# Tuning a minibinder against a Nitratireductor O-methyltransferase

Target O-methyltransferase, possibly a single domain: MSSKRGQSAEPGSVREVLCLAEEKLEGWCSREKAAALVDLIRQEKPDICVEIGIFGGRSIVPCAAALRENGSGVVYGIETWSPAVATEHFTSEENDAWWKEVDFPGIKRNFLAFIAKHDLTRQIRVLECPSREAYVLFDRIDFLHIDGAHSVFNAAEDVVLYAKKLKVGGIVVLDDIDWPTTGPAHDILKSIADPVLTLTNKDGLPACAFMRKVRN

Starting 69-residue minibinder: MPSEEDLEFVRQAADYVRDPDTGRWVFSIRPRELLERAREQGYDTESPEVRARLRDLIGAVPDADAARQ

Predicted complex (target, then binder):
């Protein structure tokens, strides 16, 4: 227990990386979500993974650690580190005000330093742009994580642009499904994918959907 | 193996951070700029083969830069 923190843990292990990410990275990713991402990547052994929305790296780093353990696959993280996309369409007044106060340059620097320091640059490829500018780079995606801007238009656009490139049998993760504005995006996914796992928020409401694409 | 010219092509669409402890470089790529540069060089960015090549080059830059150290 305490000896793990005070002695060398096995360098580069998924457990070590998850602990370091929780300690050092900004953002939100529950231990349950991180464990689910890791378990699914271990099981699915995807080649091309895409995560829309990095922020501080709390979810992409667990994914990268699992890919490194697999010995194959990469995850592309798509992030602007800018409030412009997060506030370009309505979500809520409180959400828009919050994003405008975020220290994006500091969060970006901390994330990039972390992945360099912990030798994750072979697994994580960073695309610094709005998600609508990056989708054209991909032809087939094996594992897709949608956690970008939460407005009706942004969330639905991410699904439309990226889920069509997800392989049948591939996993898609949609975060923050407890927000009213992500409802249409979730509905589109339900038309092409079956649930695998749904995580709940602290109030017991569905908050993050893991789904398997079953049709085009 | 990617040529130095191919690696430099990707680097011109990248921002860099160097970790002082390890000397390792991290790149953030700007896809619109990368694709525009490819088109300026005459590549058909609508081609899946060209896009796969660009993805491979993005992945190769960190290893090539480590070797240059």
């Amino acid at each position: 227990m305490s000896s793990k923190r005070g002695q060398s843990a096995e360098p580069g292990s998924v457990r070590e990386v998850l602990c370091l990410a929780e300690e050092k990275l900004e953002g939100w990713c529950s231990r349950e979500k991180a464990a689910a991402l890791v378990d699914l990547i271990r099981q699915e052994k995807p080649d091309i993974c895409v995560e829309i929305g990095i922020f501080g790296g709390r979810s992409i780093v667990p994914c990268a650690a699992a890919l490194r353990e697999n010995g194959s696959g990469v995850v592309y993280g798509i992030e602007t580190w800018s409030p412009a996309v997060a506030t370009e369409h309505f979500t809520s007044e409180e959400n828009d005000a919050w994003w405008k106060e975020v220290d994006f340059p500091g969060i970006k620097r901390n994330f990039l330093a972390f992945i360099a320091k912990h030798d994750l640059t072979r697994q994580i490829r960073v695309l610094e742009c709005p998600s609508r500018e990056a989708y054209v780079l991909f032809d087939r995606i094996d594992f897709l994580h949608i956690d970008g801007a939460h407005s009706v238009f942004n969330a639905a656009e991410d699904v439309v642009l990226y889920a069509k490139k997800l392989k049948v049998g591939g996993i898609v993760v949609l975060d923050d499904i407890d927000w009213p504005t992500t409802g249409p995006a979730h509905d589109i996914l339900k038309s092409i994918a079956d649930p695998v796992l749904t995580l709940t928020n602290k109030d017991g409401l569905p908050a993050c959907a893991f789904m398997r694409k079953v049709r085009n | 193996m990617p040529s130095e010219e191919d690696l430099e092509f990707v680097r011109q669409a990248a921002d860099y951070v160097r970790d002082p402890d390890t000397g390792r470089w991290v790149f953030s790529i700007r896809p619109r700029e990368l694709l525009e540069r490819a088109r300026e060089q005459g590549y058909d960015t609508e081609s899946p083969e060209v896009r796969a090549r660009l993805r491979d080059l993005i992945g190769a830059v960190p290893d090539a830069d480590a070797a240059r150290q």

The site centred on a target strand, Arg125 to Cys129, which paired with the binder's second strand. On one side lay a target helix presenting Leu112, Ile115 and Ala116; on the other, target Tyr76, Leu137 and Phe138 formed a patch bordered by Asp139. Every residue numbered above 69 below belongs to the target.

All structures and binding effects here were predicted, and none is an experimental finding. Each mutant was built on and compared with the reference, meaning the best design up to that point.

## The paired strand and its flanks

The first mutation, p.Pro31Asn, replaced a proline in the binder's second helix that rested against target Leu127, Cys129 and Ala134. Given this mutation, the binder was predicted to bind far worse. Asn31 touched Leu137 instead, the binder shifted, and its Asp21 lost a salt bridge to target Lys117. A polar amide was probably a poor substitute for a rigid ring on this nonpolar surface.

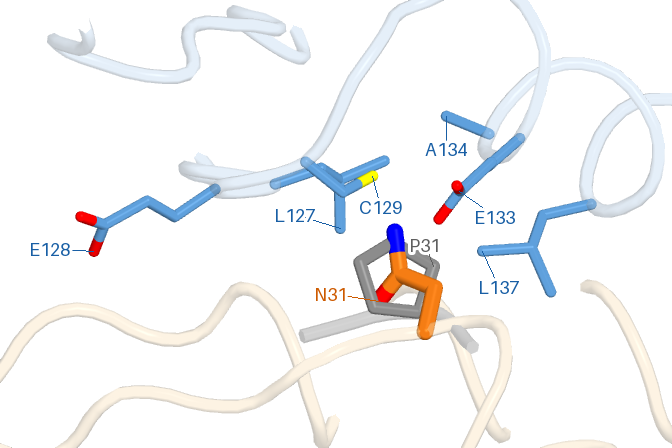
Binder p.Pro31Asn, with the old side chain gray, the new one orange, and target residues including Leu127, Cys129, Ala134 and Leu137 blue. The close-ups each come from a single predicted structure, whose polar contacts are dashed; the text follows the consensus of the predictions, so the two can differ.

In p.Arg24Lys/p.Ile29Val, both mutations fell in the second strand. Arg24 had touched target Ala116 and formed a salt bridge with Asp119, while Ile29 had contacted Leu127 and made backbone hydrogen bonds to Val126 and Glu128. The model expected binding to rise, and this became the reference. Lys24 kept only the Ala116 contact, and Val29 only the backbone bonds. Those losses did not explain the gain, and neither mutation could be credited separately.

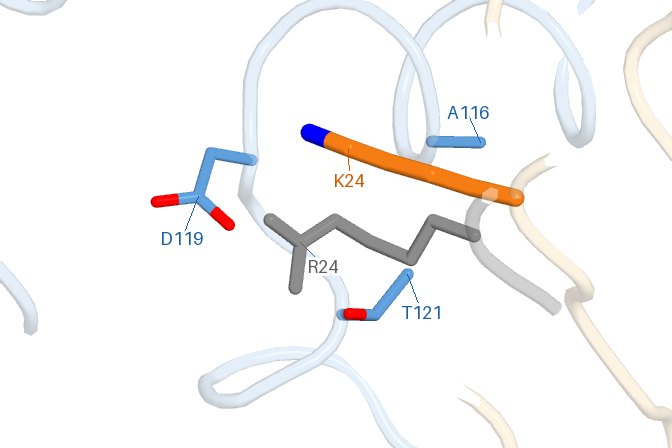
Binder p.Arg24Lys beside target Ala116, Asp119 and Thr121.

The mutant p.Arg55Leu/p.Asp63Glu altered the third helix. Arg55 had lain against target Tyr76 and Phe138, hydrogen-bonded to the Leu137 backbone and paired with Asp139; Asp63 had formed a salt bridge with Arg122. Predicted affinity decreased relative to the reference. Glu63 preserved its bridge, whereas Leu55 made nonpolar contacts but lost the arginine side chain's polar links, the likelier source of the cost.

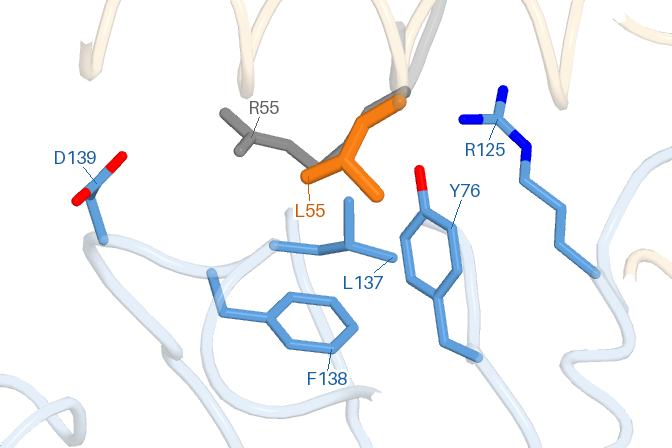
Binder p.Arg55Leu among target Tyr76, Arg125, Leu137, Phe138 and Asp139.

Next, p.Val29Pro/p.Asp63Asn changed the valine paired with target Val126 and Glu128 and the aspartate bridging to Arg122. With these mutations, the binder was expected to bind worse. Pro29 had no stable contact, Asn63 only grazed Ala116 and Thr121, and the binder shifted, losing contacts with Leu112. Proline has no backbone NH to donate, which plausibly broke the strand pairing, although the lost charge may also have mattered.

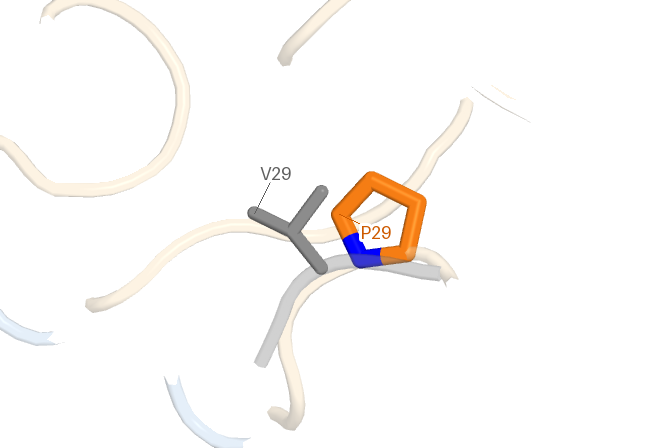
Binder p.Val29Pro, with the old binder laid onto the new pose and no target residue near enough to draw.

The pair p.Arg32Pro/p.Asp63Ser replaced two salt-bridging residues, partners of target Glu133 and Arg122 respectively. The model expected binding to fall. Pro32, in the second helix, sat against Cys129 and Glu133, and Ser63 hydrogen-bonded to Arg122. These neutral contacts may not have made up for the charge pairs, or proline may have strained the helix.

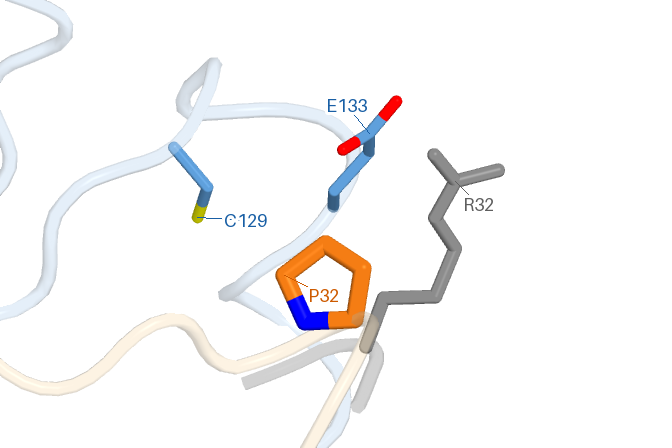
Binder p.Arg32Pro beside target Cys129 and Glu133.

## Around the target's acidic rim

On its own, p.Arg55Leu removed the arginine that reached across target Tyr76 and Phe138 to Asp139. Computed affinity dropped below that of the reference. Leu55 contacted Tyr76, Leu137 and Phe138, and its backbone bonded to Tyr76 and Arg125, but the Asp139 bridge and the bond to the Leu137 backbone were gone. Arginine probably suited this spot because it offers both a greasy stem and a charged, hydrogen-bonding tip.

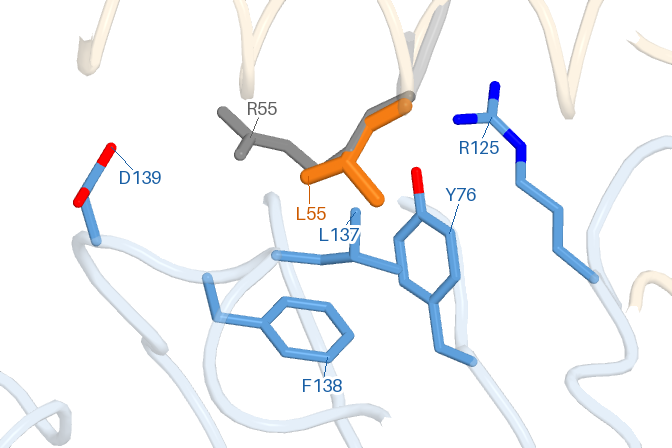
Binder p.Arg55Leu with target Tyr76, Arg125, Leu137, Phe138 and Asp139.

Also in the third helix came p.Arg51Asp/p.Gly59Glu. Arg51 had bonded to the target Val136 backbone, touched Leu137 and paired with Asp139, while Gly59 had just brushed Arg125. So altered, the binder was predicted to bind far worse. It could not be placed reliably, leaving no contacts to interpret. Repulsion between Asp51 and target Asp139 was one possible cause, and crowding at position 59 another.

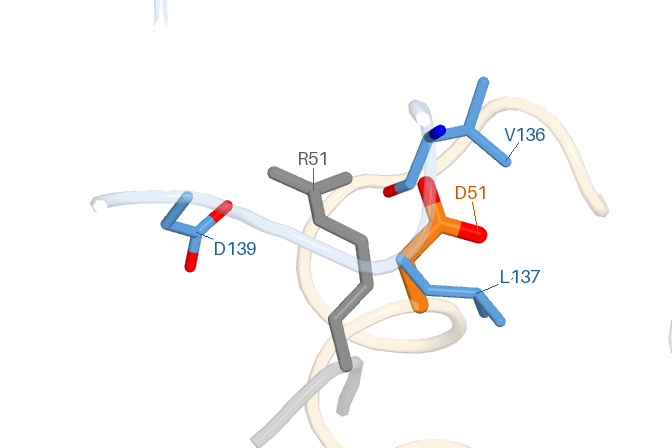
Binder p.Arg51Asp near target Val136, Leu137 and Asp139.

The mutant p.Val29Leu/p.Leu35Val changed the strand residue paired with target Val126 and Glu128, plus a second-helix leucine that skimmed Val136. The model expected binding to fall steeply. No dependable binding geometry emerged, so the cause remained uncertain. Valine generally favors strands and leucine helices, so both swaps may have unsettled the binder's own fold.

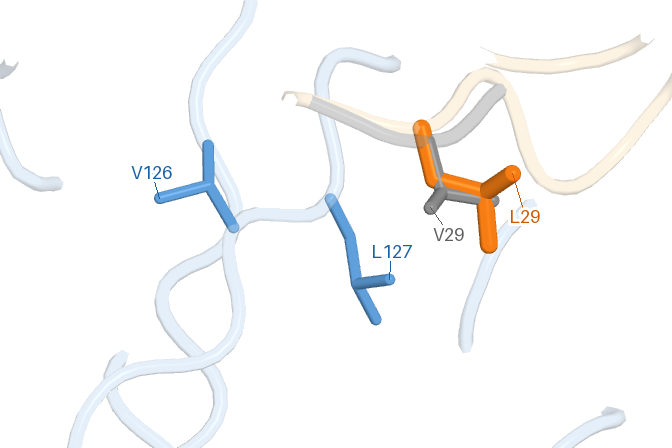
Binder p.Val29Leu near target Val126 and Leu127.

With p.Arg32Lys, the residue replaced had leaned on target Glu133 and formed a salt bridge to it. Predicted affinity roughly matched the reference, which was kept. Lys32 still touched Glu133 but made no bridge, suggesting that this particular charge pair contributed little.

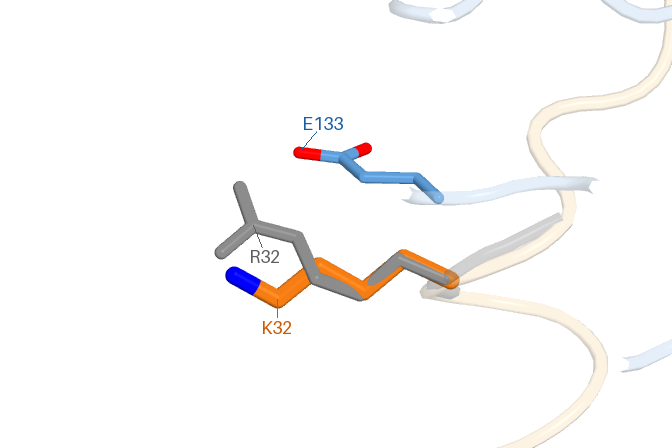
Binder p.Arg32Lys beside target Glu133.

## Near target Arg125 and the neighboring helix

In p.Phe27Ile/p.Gly59Asn, both original residues had made only glancing contact, second-strand Phe27 with target Val126 and Gly59 with Arg125. Given these mutations, the binder was expected to bind far worse. Ile27 remained peripheral. Asn59 gained hydrogen bonds to Tyr76 and Arg125, but binder Arg55 lost its backbone bond to Arg125. A side chain at 59 may have disturbed a close fit, or removing Phe27 may have weakened the binder's core.

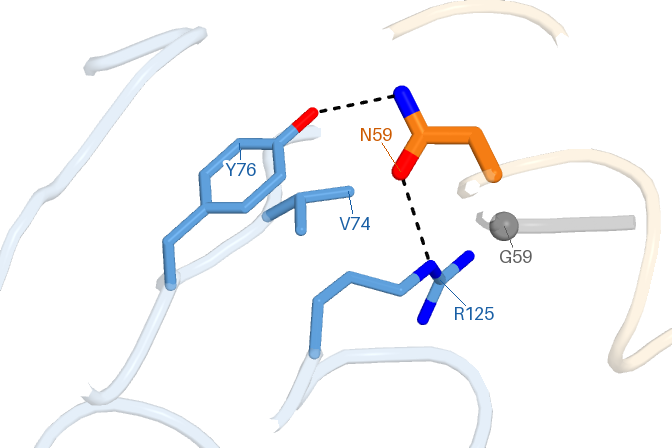
Binder p.Gly59Asn with target Val74, Tyr76 and Arg125.

The pair p.Arg55Lys/p.Gly59Pro replaced the arginine bridging to target Asp139 and the glycine next to Arg125. The model expected a large fall in binding. Lys55 lay against Tyr76, Leu137 and Phe138 without the former polar bonds, Pro59 pressed on Arg125, and binder Arg51 lost its bond to Val136. Proline could have distorted the helix, though its effect was not separated from that of lysine.

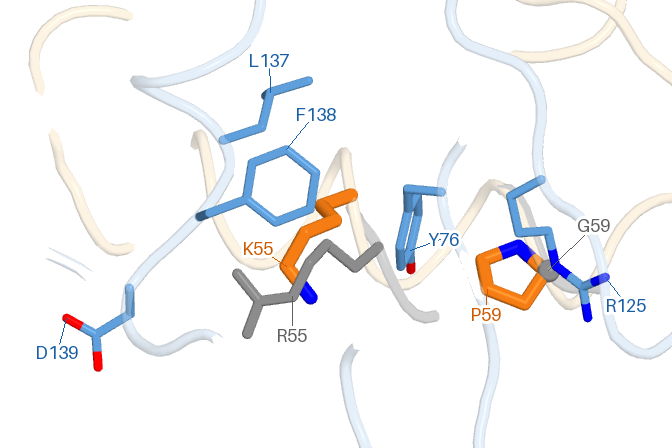
Binder p.Arg55Lys/p.Gly59Pro among target Tyr76, Arg125, Leu137, Phe138 and Asp139.

Back on the second strand, p.Val26Ala shortened a side chain that contacted target Leu112, Ile115, Ala116 and Thr121. Predicted affinity increased greatly, and this mutant became the reference. Ala26 retained all but the Thr121 contact. Elsewhere, binder Asp15 gained a salt bridge to Lys108, Val17 reached Arg109 and Pro62 met Thr121, while Pro31 lost Ala134. The smaller side chain probably let the binder settle more snugly against the target helix.

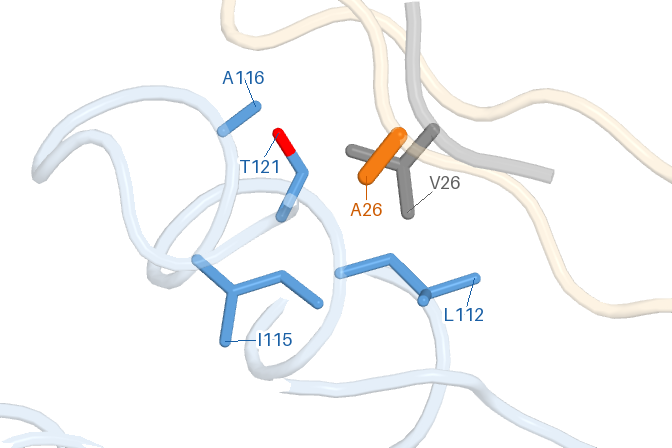
Binder p.Val26Ala facing target Leu112, Ile115, Ala116 and Thr121.

## The binder helices around target Leu137

The mutant p.Pro31Leu/p.Pro62Thr replaced one proline touching target Leu127, Cys129 and Leu137 and another, in the third helix, touching Thr121. The resulting binder was predicted to bind about as well, and the reference stood. Leu31 added Ala134 and a backbone bond to Glu128, while Thr62 scarcely reached Thr121. Gains and losses may have cancelled. Set beside the asparagine result, this suggested that position 31 needed nonpolar character more than proline itself.

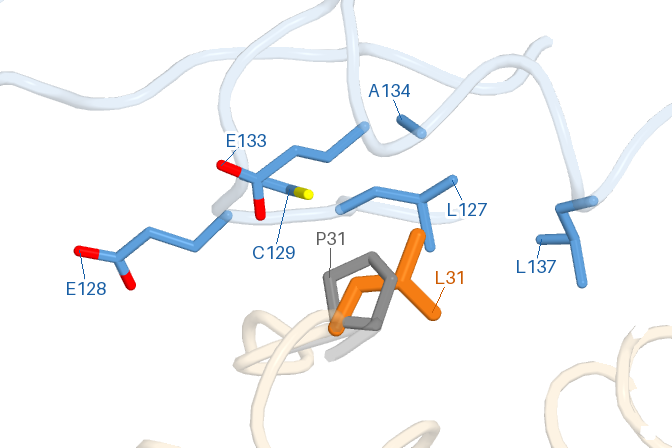
Binder p.Pro31Leu with target residues including Leu127, Glu128, Cys129, Ala134 and Leu137.

In p.Arg51His/p.Asp63Glu, the old arginine had engaged target Val136, Leu137 and Asp139, and the aspartate had paired with Arg122. The model expected binding to hold, so neither mutation was kept. His51 preserved the Val136 backbone bond and Leu137 contact and hydrogen-bonded to Asp139, while Glu63 maintained the salt bridge. Both apparently did much the same job as their predecessors.

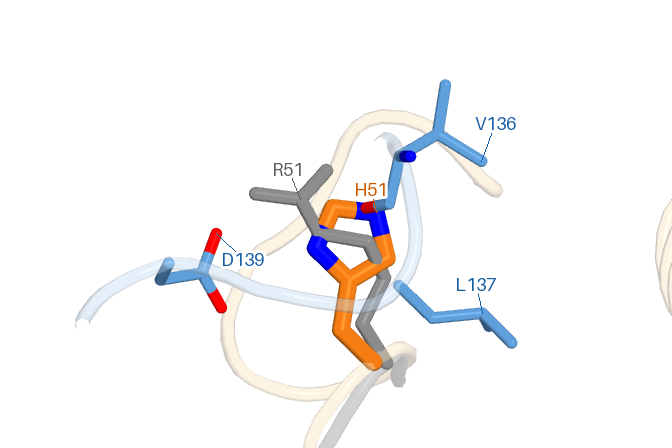
Binder p.Arg51His beside target Val136, Leu137 and Asp139.

The pair p.Arg51His/p.Ala52Arg changed that same partner of target Asp139 and an adjacent alanine with no lasting target contact. Computed affinity was about level with the reference, which stayed. His51 touched Val136 and Leu137 and kept the backbone bond but made none to Asp139, and Arg52 found no steady partner. The link from position 51 to Asp139 therefore looked dispensable.

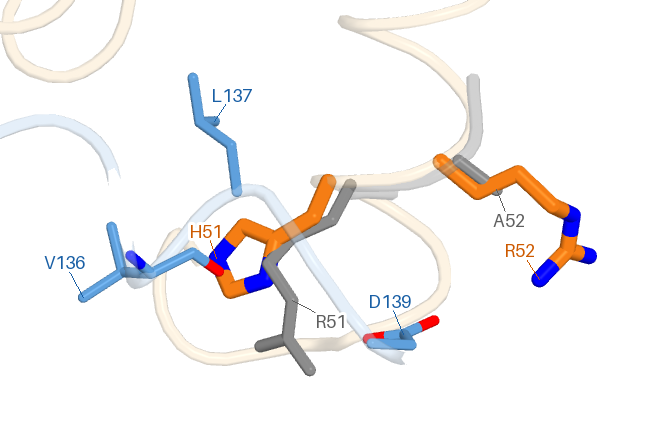
Binder p.Arg51His/p.Ala52Arg near target Val136, Leu137 and Asp139.

Alone, p.Arg51His again replaced the arginine contacting target Val136, Leu137 and Asp139. With this mutation, the binder was predicted to bind much as before, leaving the reference unchanged. His51 kept those partners, with a hydrogen bond in place of the salt bridge. Bonding to the target backbone and covering Leu137 seemed to matter more here than a full positive charge.

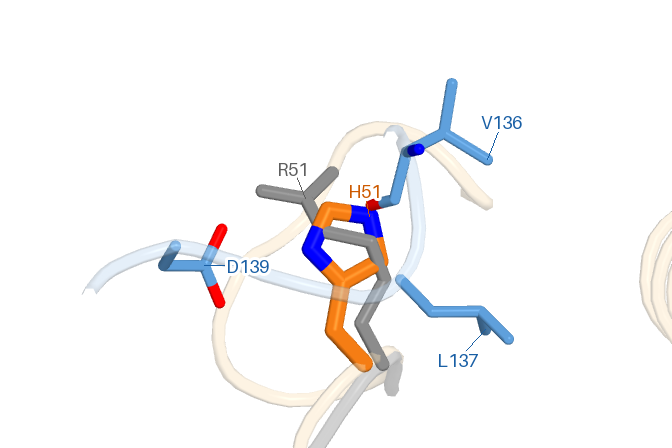
Binder p.Arg51His with target Val136, Leu137 and Asp139.

## The interface as a whole

The best design carried p.Arg24Lys/p.Val26Ala/p.Ile29Val and was predicted to bind far better than the starting binder.

Its sequence: MPSEEDLEFVRQAADYVRDPDTGKWAFSVRPRELLERAREQGYDTESPEVRARLRDLIGAVPDADAARQ

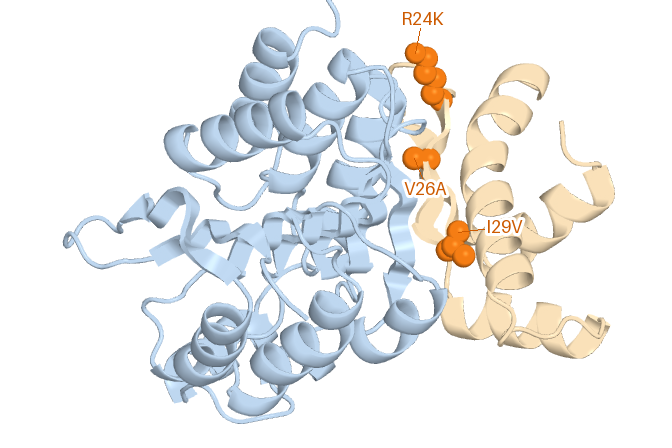
The whole complex, with the target pale blue, the binder pale orange and the side chains of p.Arg24Lys/p.Val26Ala/p.Ile29Val as orange spheres.

The predictions favored a binder strand paired with target Val126 and Glu128, with a β-branched residue at binder position 29 and a small alanine at 26 against the target helix. They also favored a nonpolar residue at 31 and arginine at 55, spanning the aromatic patch to reach target Asp139. Position 51 accepted arginine or histidine as a hydrogen-bond donor, 32 accepted arginine or lysine, and 63 accepted either acidic residue opposite target Arg122.

The clearest things to avoid, by these predictions, were asparagine at 31 and leucine at 55. Proline or leucine at 29, proline at 32, a neutral residue at 63 and each replacement of Gly59 also accompanied weaker predicted binding, but always alongside another mutation, so those warnings were less certain.